# Reading a Mixed Surface: Binder Design Against an ASCH Domain

The target is an ASCH domain-containing protein, and the site chosen on it sets a mixed chemical problem. Greasy and aromatic residues (L40, W44, L56, Y131, Y134) lie close to basic ones (K36, R58, R63), while the stretch from S59 to S61 offers polar backbone groups. A binder must satisfy all three kinds of surface at once. The structures and the binding outcomes described here are computed by a predictive model, not measured in a laboratory.

Target sequence: MDIFGGDSLLVAITIYMYFIYSENEKGGGRKMKITKGFKLFQPWASHVVEGKLNFLVRSISTRYRGRVGVIATKGVDNVWLTKASEEEIKRIEDRVGVIGSVEIKDCIEVSSNEIEEKLIELAGKDYLDYYPKYLIPRKKGDEPIYIWVLENAREWEEPVKVEGGGILWSKLDLEEKD

The starting binder is a 78-residue miniprotein. Its P41 sits among L40, W44, L56, R58 and Y131 of the target, R39 pairs with D77 and N78, and R34 and Q63 reach the backbone of S59 and S61.

Starting binder sequence: MTKEEIKEVLKEDNEYLPEEKVDNAESIEVKSIRPALERDPGARIDEIAEVVIEVDGEKRVFQLYSYKGKFNGNDKIQ

Each candidate below alters the best design so far and is compared with it.

## 1. E38K

As for E38K, the binder is predicted to end up binding far worse, so the change is dropped. E38 lies in a binder loop and has no steady contact with the target. With K38, the model no longer places the binder confidently. No lost contact explains this; one inference is that a new positive charge is unwelcome near a surface already rich in basic residues.

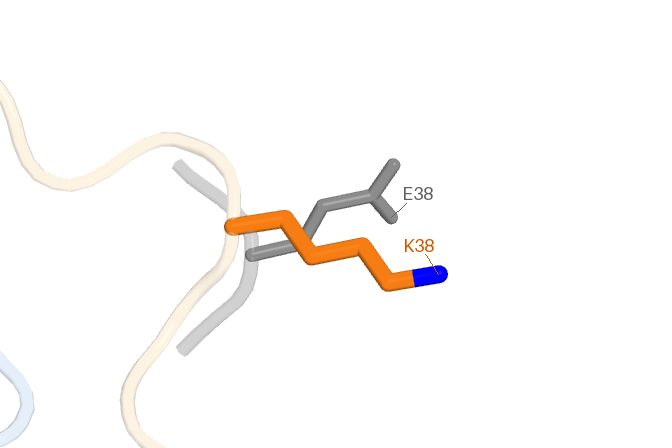
E38K in close-up, with the old side chain gray, the new one orange and target residues blue, though none is close enough to be drawn here. Each close-up shows one of several predicted models, with close polar atoms joined by dashes; the text counts only contacts that most of the models share.

## 2. K76E

For the binder carrying K76E, association with the target is predicted to be favored over the best design so far, and the change is carried forward. Position 76 is on the binder's fourth strand, where K76 makes only slight contact with the target's R63. E76 forms a salt bridge with R63, packs against it and pairs with it backbone to backbone. The likely reason is charge: an acid replaces a base opposite an arginine.

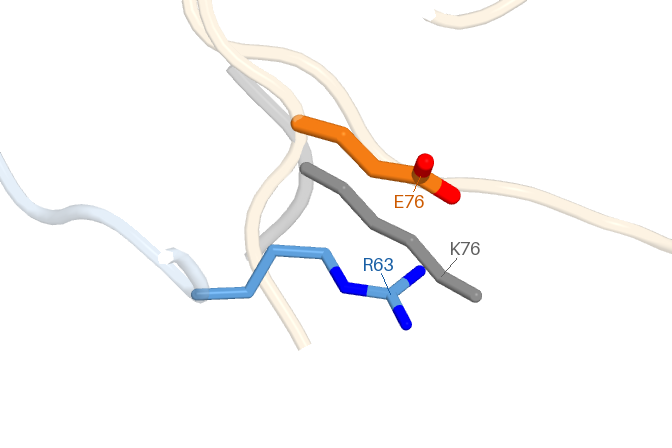
K76E in close-up, with target residue R63.

## 3. Q63W

Q63W is predicted to make binding weaker, and the best design so far stands. Q63, on the binder's third strand, uses its side chain to hydrogen-bond to the backbone of the target's S61. W63 gives that up and lies against I60 and Y146 instead. The added aromatic surface apparently does not repay the lost polar contact.

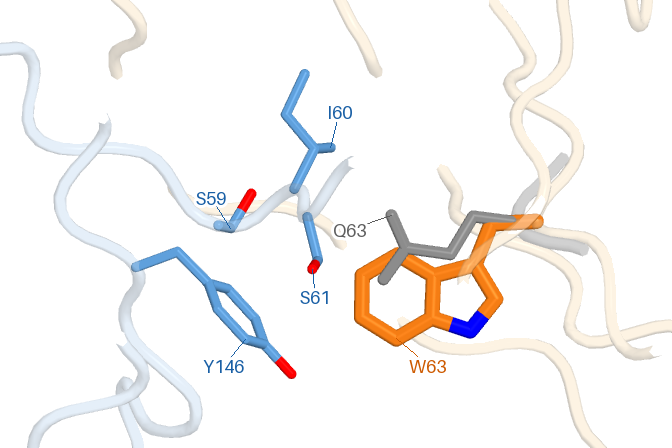
Q63W in close-up, with target residues S59, I60, S61 and Y146.

## 4. R34Q

The binder is altered by R34Q, and its grip on the target is thereby loosened, according to the prediction; the change is not kept. R34, on the first strand, hydrogen-bonds to the backbone of S59 and packs on P144. Q34 has no steady contact with the target. Glutamine is shorter and uncharged, which probably leaves it unable to replace what arginine does here.

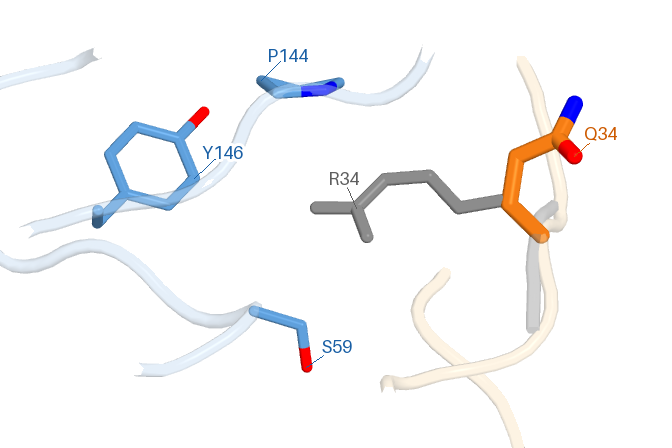
R34Q in close-up, with target residues S59, P144 and Y146.

## 5. R39P + Q63R

Introduce R39P + Q63R and what you get is a predicted decline in binding, so neither change is kept. In its loop, R39 has a salt bridge with D77, a hydrogen bond to N78 and packing on Y134. P39 keeps only nonpolar contact, with L135 and P137. On the third strand, R63 exchanges the bond to the S61 backbone for one to Y146. Lost polar contacts at both positions may contribute, but the pair cannot show which change matters more.

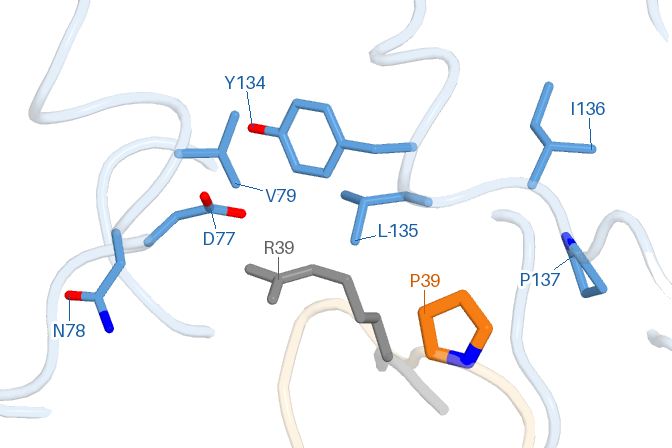
R39P in close-up, with target residues D77, N78, V79, Y134, L135, I136 and P137.

## 6. Y16M + Y65F

Set against the best design so far, the candidate with Y16M + Y65F is predicted to come out worse, and it is set aside. Y16, in a loop, has no steady contact before or after the change. On the third strand, Y65 packs on I60, and F65 adds I167 and L168. Elsewhere, P41 loses L56 and Y131, and E76 loses its backbone pairing with R63. Those losses may outweigh the gain, but the blame cannot be divided between the two changes.

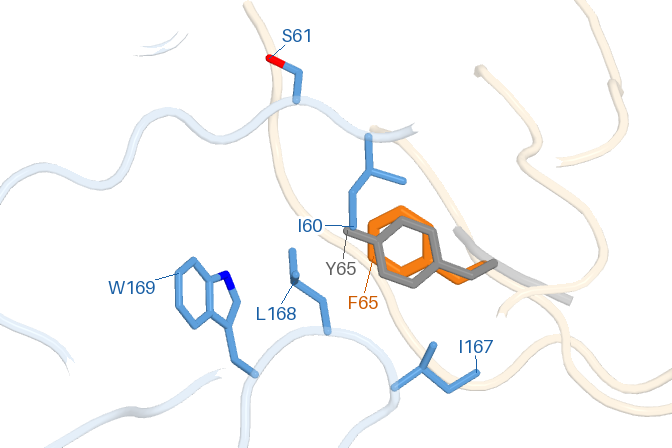
Y65F in close-up, with target residues I60, S61, I167, L168 and W169.

## 7. L37F

As for L37F, the binder is predicted to end up binding about as well as before, and L37 is retained. This loop residue packs on R58, S59, P137 and D142, and its own backbone hydrogen-bonds to S59. F37 keeps all of that and adds V57 and I145, while the neighboring P41 loses L56. Both side chains are nonpolar, which probably explains why they are interchangeable here.

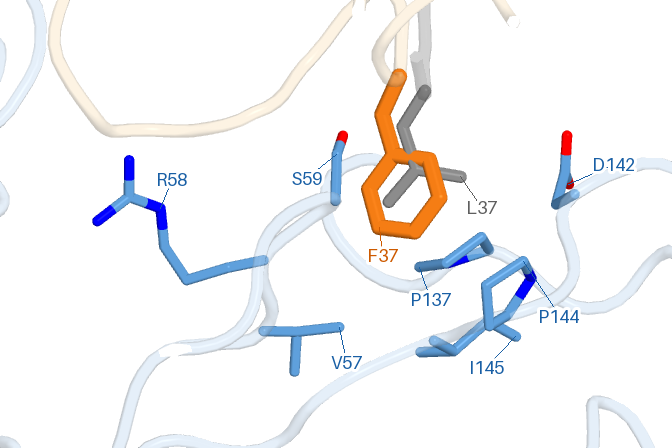
L37F in close-up, with target residues V57, R58, S59, P137, D142, P144 and I145.

## 8. P41R + Y67W

For the binder carrying P41R + Y67W, association with the target is predicted to be strongly disfavored relative to the best design so far, and both changes are dropped. P41, in a loop, packs on L40, W44, L56 and Y131 and pairs through its backbone with F41 of the target. R41 keeps none of this. Y67, on the third strand, goes from slight contact with I167 to no steady contact as W67. R39 also loses D77, N78 and Y134. A charged side chain may suit the greasy pocket poorly, though the pair does not isolate that effect.

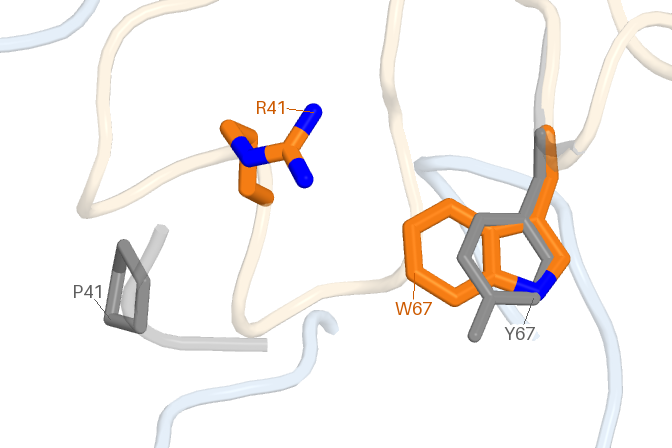
P41R + Y67W in close-up, with the old binder laid onto the new pose and no target residue close enough to be drawn.

## 9. E12K + F71W

E12K + F71W is predicted to make binding stronger, and both changes join K76E in the best design so far. Position 12 is in a loop and position 71 on the fourth strand; neither residue steadily touches the target before or after. Elsewhere, Y65 gains packing on I167 and L168, while D75 loses a hydrogen bond to W169. The contacts do not explain the improvement, and neither change can be credited alone.

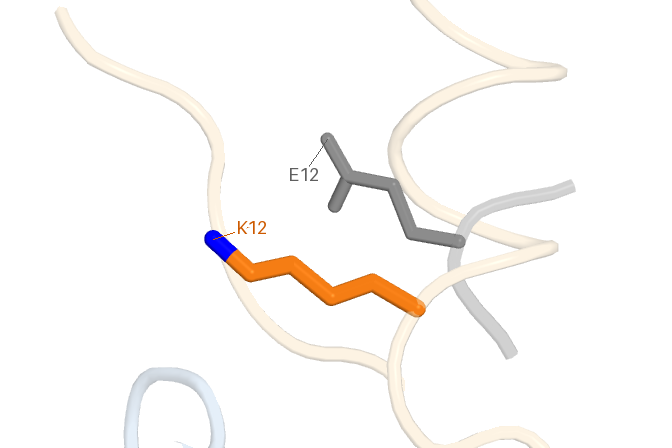
E12K in close-up, with no target residue close enough to be drawn.

## 10. R39Y

The binder is altered by R39Y, and its grip on the target is predicted to be loosened; R39 stays. The arginine pairs with D77, hydrogen-bonds to N78 and packs on Y134 and L135. Y39 still packs on both of those residues but loses D77 and N78. Because the packing survives, the likely cost is the loss of positive charge facing D77.

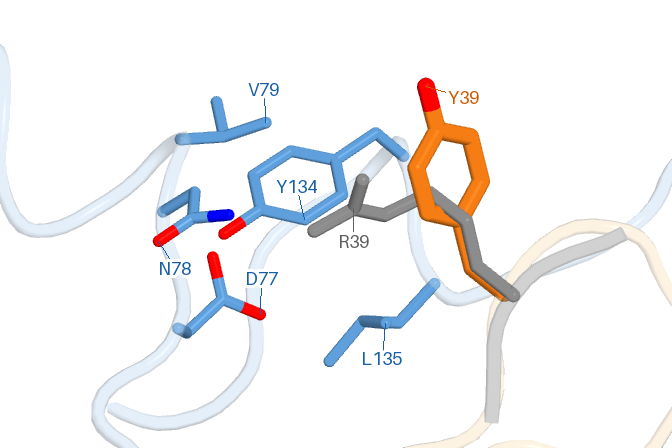
R39Y in close-up, with target residues D77, N78, V79, Y134 and L135.

## 11. P41S

Introduce P41S and what you get is a large predicted decline in binding, so the proline remains. In the best design so far, P41 packs on L40, R58 and Y131 and pairs backbone to backbone with F41. S41 touches L56 and hydrogen-bonds to the backbone of V57, but the earlier contacts disappear. Serine is small and polar, apparently a poor filling for a largely nonpolar pocket.

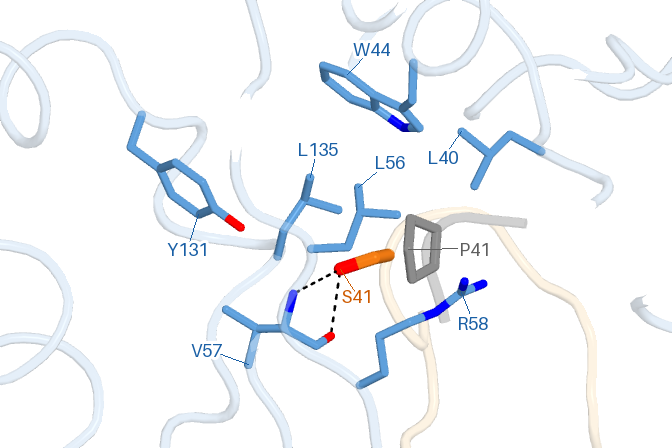
P41S in close-up, with target residues L40, W44, L56, V57, R58, Y131 and L135.

## 12. P41K

Set against the best design so far, the candidate with P41K is predicted to come out far worse, and it is rejected. K41 keeps only packing on F41, the whole pose shifts, and R39 loses both D77 and N78. Lysine's charge is the probable difficulty, since it would have to sit among greasy residues and near the basic R58.

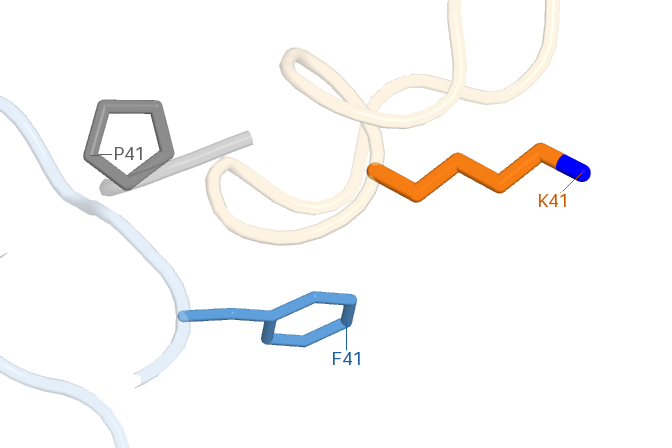
P41K in close-up, with the old binder laid onto the new pose and target residue F41.

## 13. P41E

As for P41E, the binder is predicted to end up binding far worse, and P41 is again retained. Counted by contacts alone, E41 looks well placed: it keeps the backbone pairing with F41, forms a salt bridge with R58, hydrogen-bonds to Y131 and the V57 backbone, and packs on W44 and L56. Yet R39 loses N78, Y134 and L135. A plausible inference is that placing a charge in this greasy pocket costs more than the new polar contacts return.

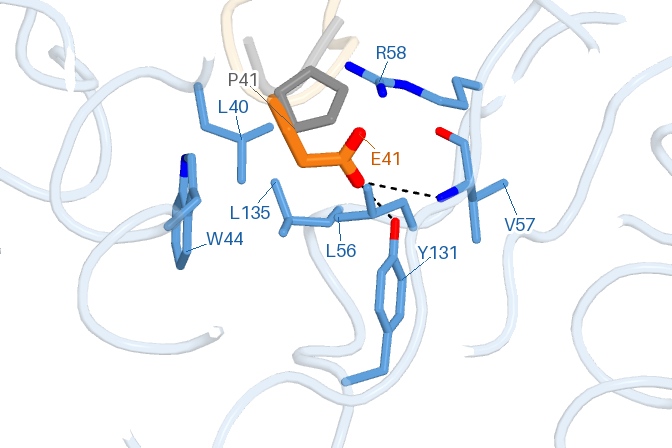
P41E in close-up, with target residues L40, W44, L56, V57, R58, Y131 and L135.

## 14. G73Q

For the binder carrying G73Q, association with the target is predicted to be favored over the best design so far, and the change is carried forward. G73, on the fourth strand, only grazes G166 and I167, and Q73 has no steady contact at all. Elsewhere, R34 gains a hydrogen bond to the P144 backbone and D40 one to the S59 backbone, while E15 loses its packing on K36. These shifts are indirect, so the contacts leave the cause open.

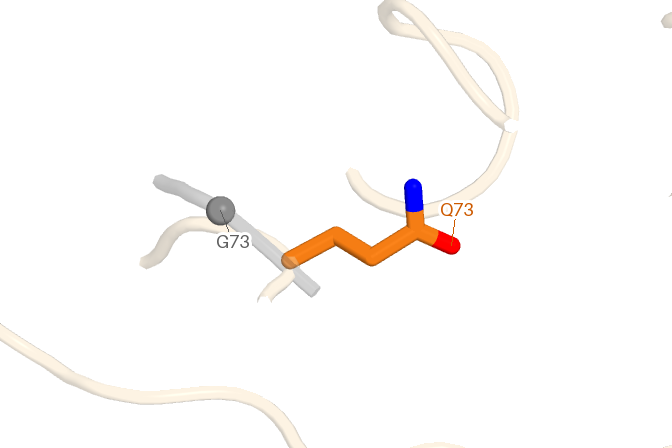
G73Q in close-up, with the old binder laid onto the new pose and no target residue close enough to be drawn.

## 15. E76Y

E76Y is predicted to make binding weaker, and E76 is kept. The glutamate packs on R63 and forms a salt bridge with it. Y76 still packs there and hydrogen-bonds to R63, but it carries no negative charge to pair with the arginine, which is the likely reason for the decline.

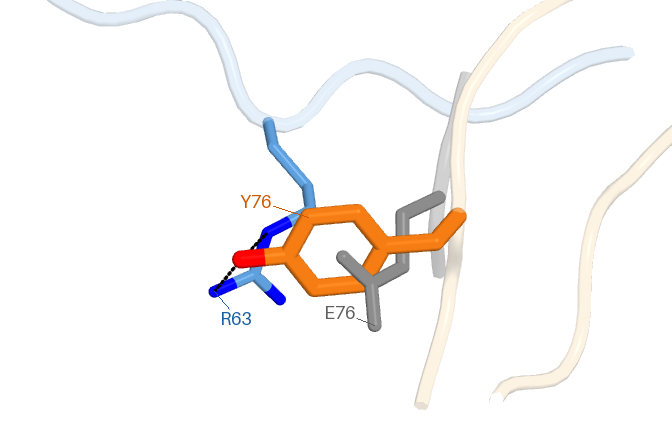
E76Y in close-up, with target residue R63.

## 16. Q63E + Y67M

The binder is altered by Q63E + Y67M, and its grip on the target is predicted to be much loosened; neither change is kept. Q63 hydrogen-bonds to the backbone of S59 and S61 and packs on I60. E63 keeps I60 and S61 but loses S59. M67 packs on G166, where Y67 packs on I167. R34 also loses its bond to the P144 backbone. Swapping a neutral side chain for a charged one at 63 may hurt, but the pair leaves this unproven.

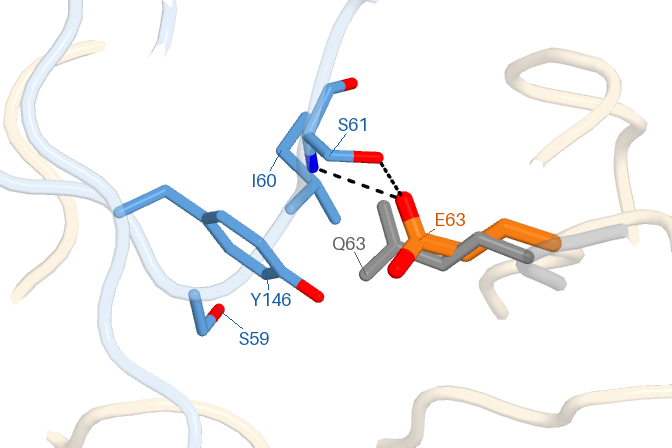
Q63E in close-up, with target residues S59, I60, S61 and Y146.

## The design that remains

The overall best is the candidate from trial 14, which carries K76E, E12K, F71W and G73Q. It is predicted to bind far better than the starting binder, and the model is confident in its pose.

Final binder sequence: MTKEEIKEVLKKDNEYLPEEKVDNAESIEVKSIRPALERDPGARIDEIAEVVIEVDGEKRVFQLYSYKGKWNQNDEIQ

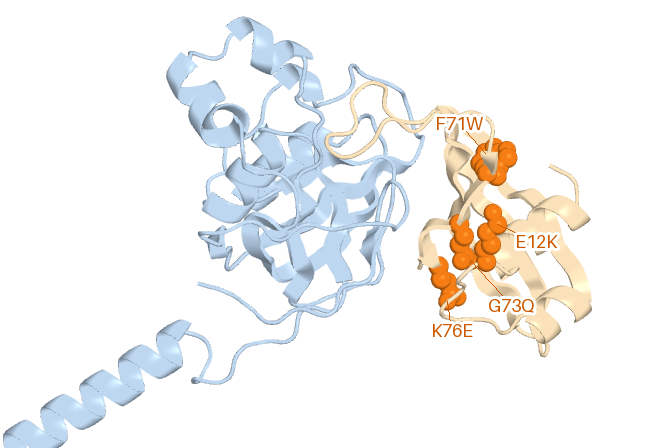
The whole final complex, with the target pale blue, the binder pale orange and the side chains that differ from the start shown as orange spheres.

## What this target wants from a binder

The predictions favor a compact nonpolar residue at 41, facing L40, W44 and R58. Proline outperforms serine, lysine and glutamate there, and arginine fails in a pair; no other nonpolar residue was tried. Position 37 also wants a nonpolar side chain, with leucine and phenylalanine about equal.

Around this greasy center, charge needs to be matched. An acid at 76 suits the target's R63 better than lysine or tyrosine, and arginine at 39 suits D77 and N78 better than tyrosine. Arginine at 34 is favored over glutamine for reaching the target's backbone and P144. Glutamine at 63 is favored over tryptophan; arginine and glutamate also fared worse there, but only alongside other changes.

What to avoid, on these predictions, is a polar or charged side chain at 41, a lysine at 38, and aromatic bulk bought at the price of a polar contact at 39, 63 or 76. Residues away from the interface deserve attention too: the changes at 12 and 71, made together, and at 73 are predicted to help without touching the target, for reasons the contacts do not reveal.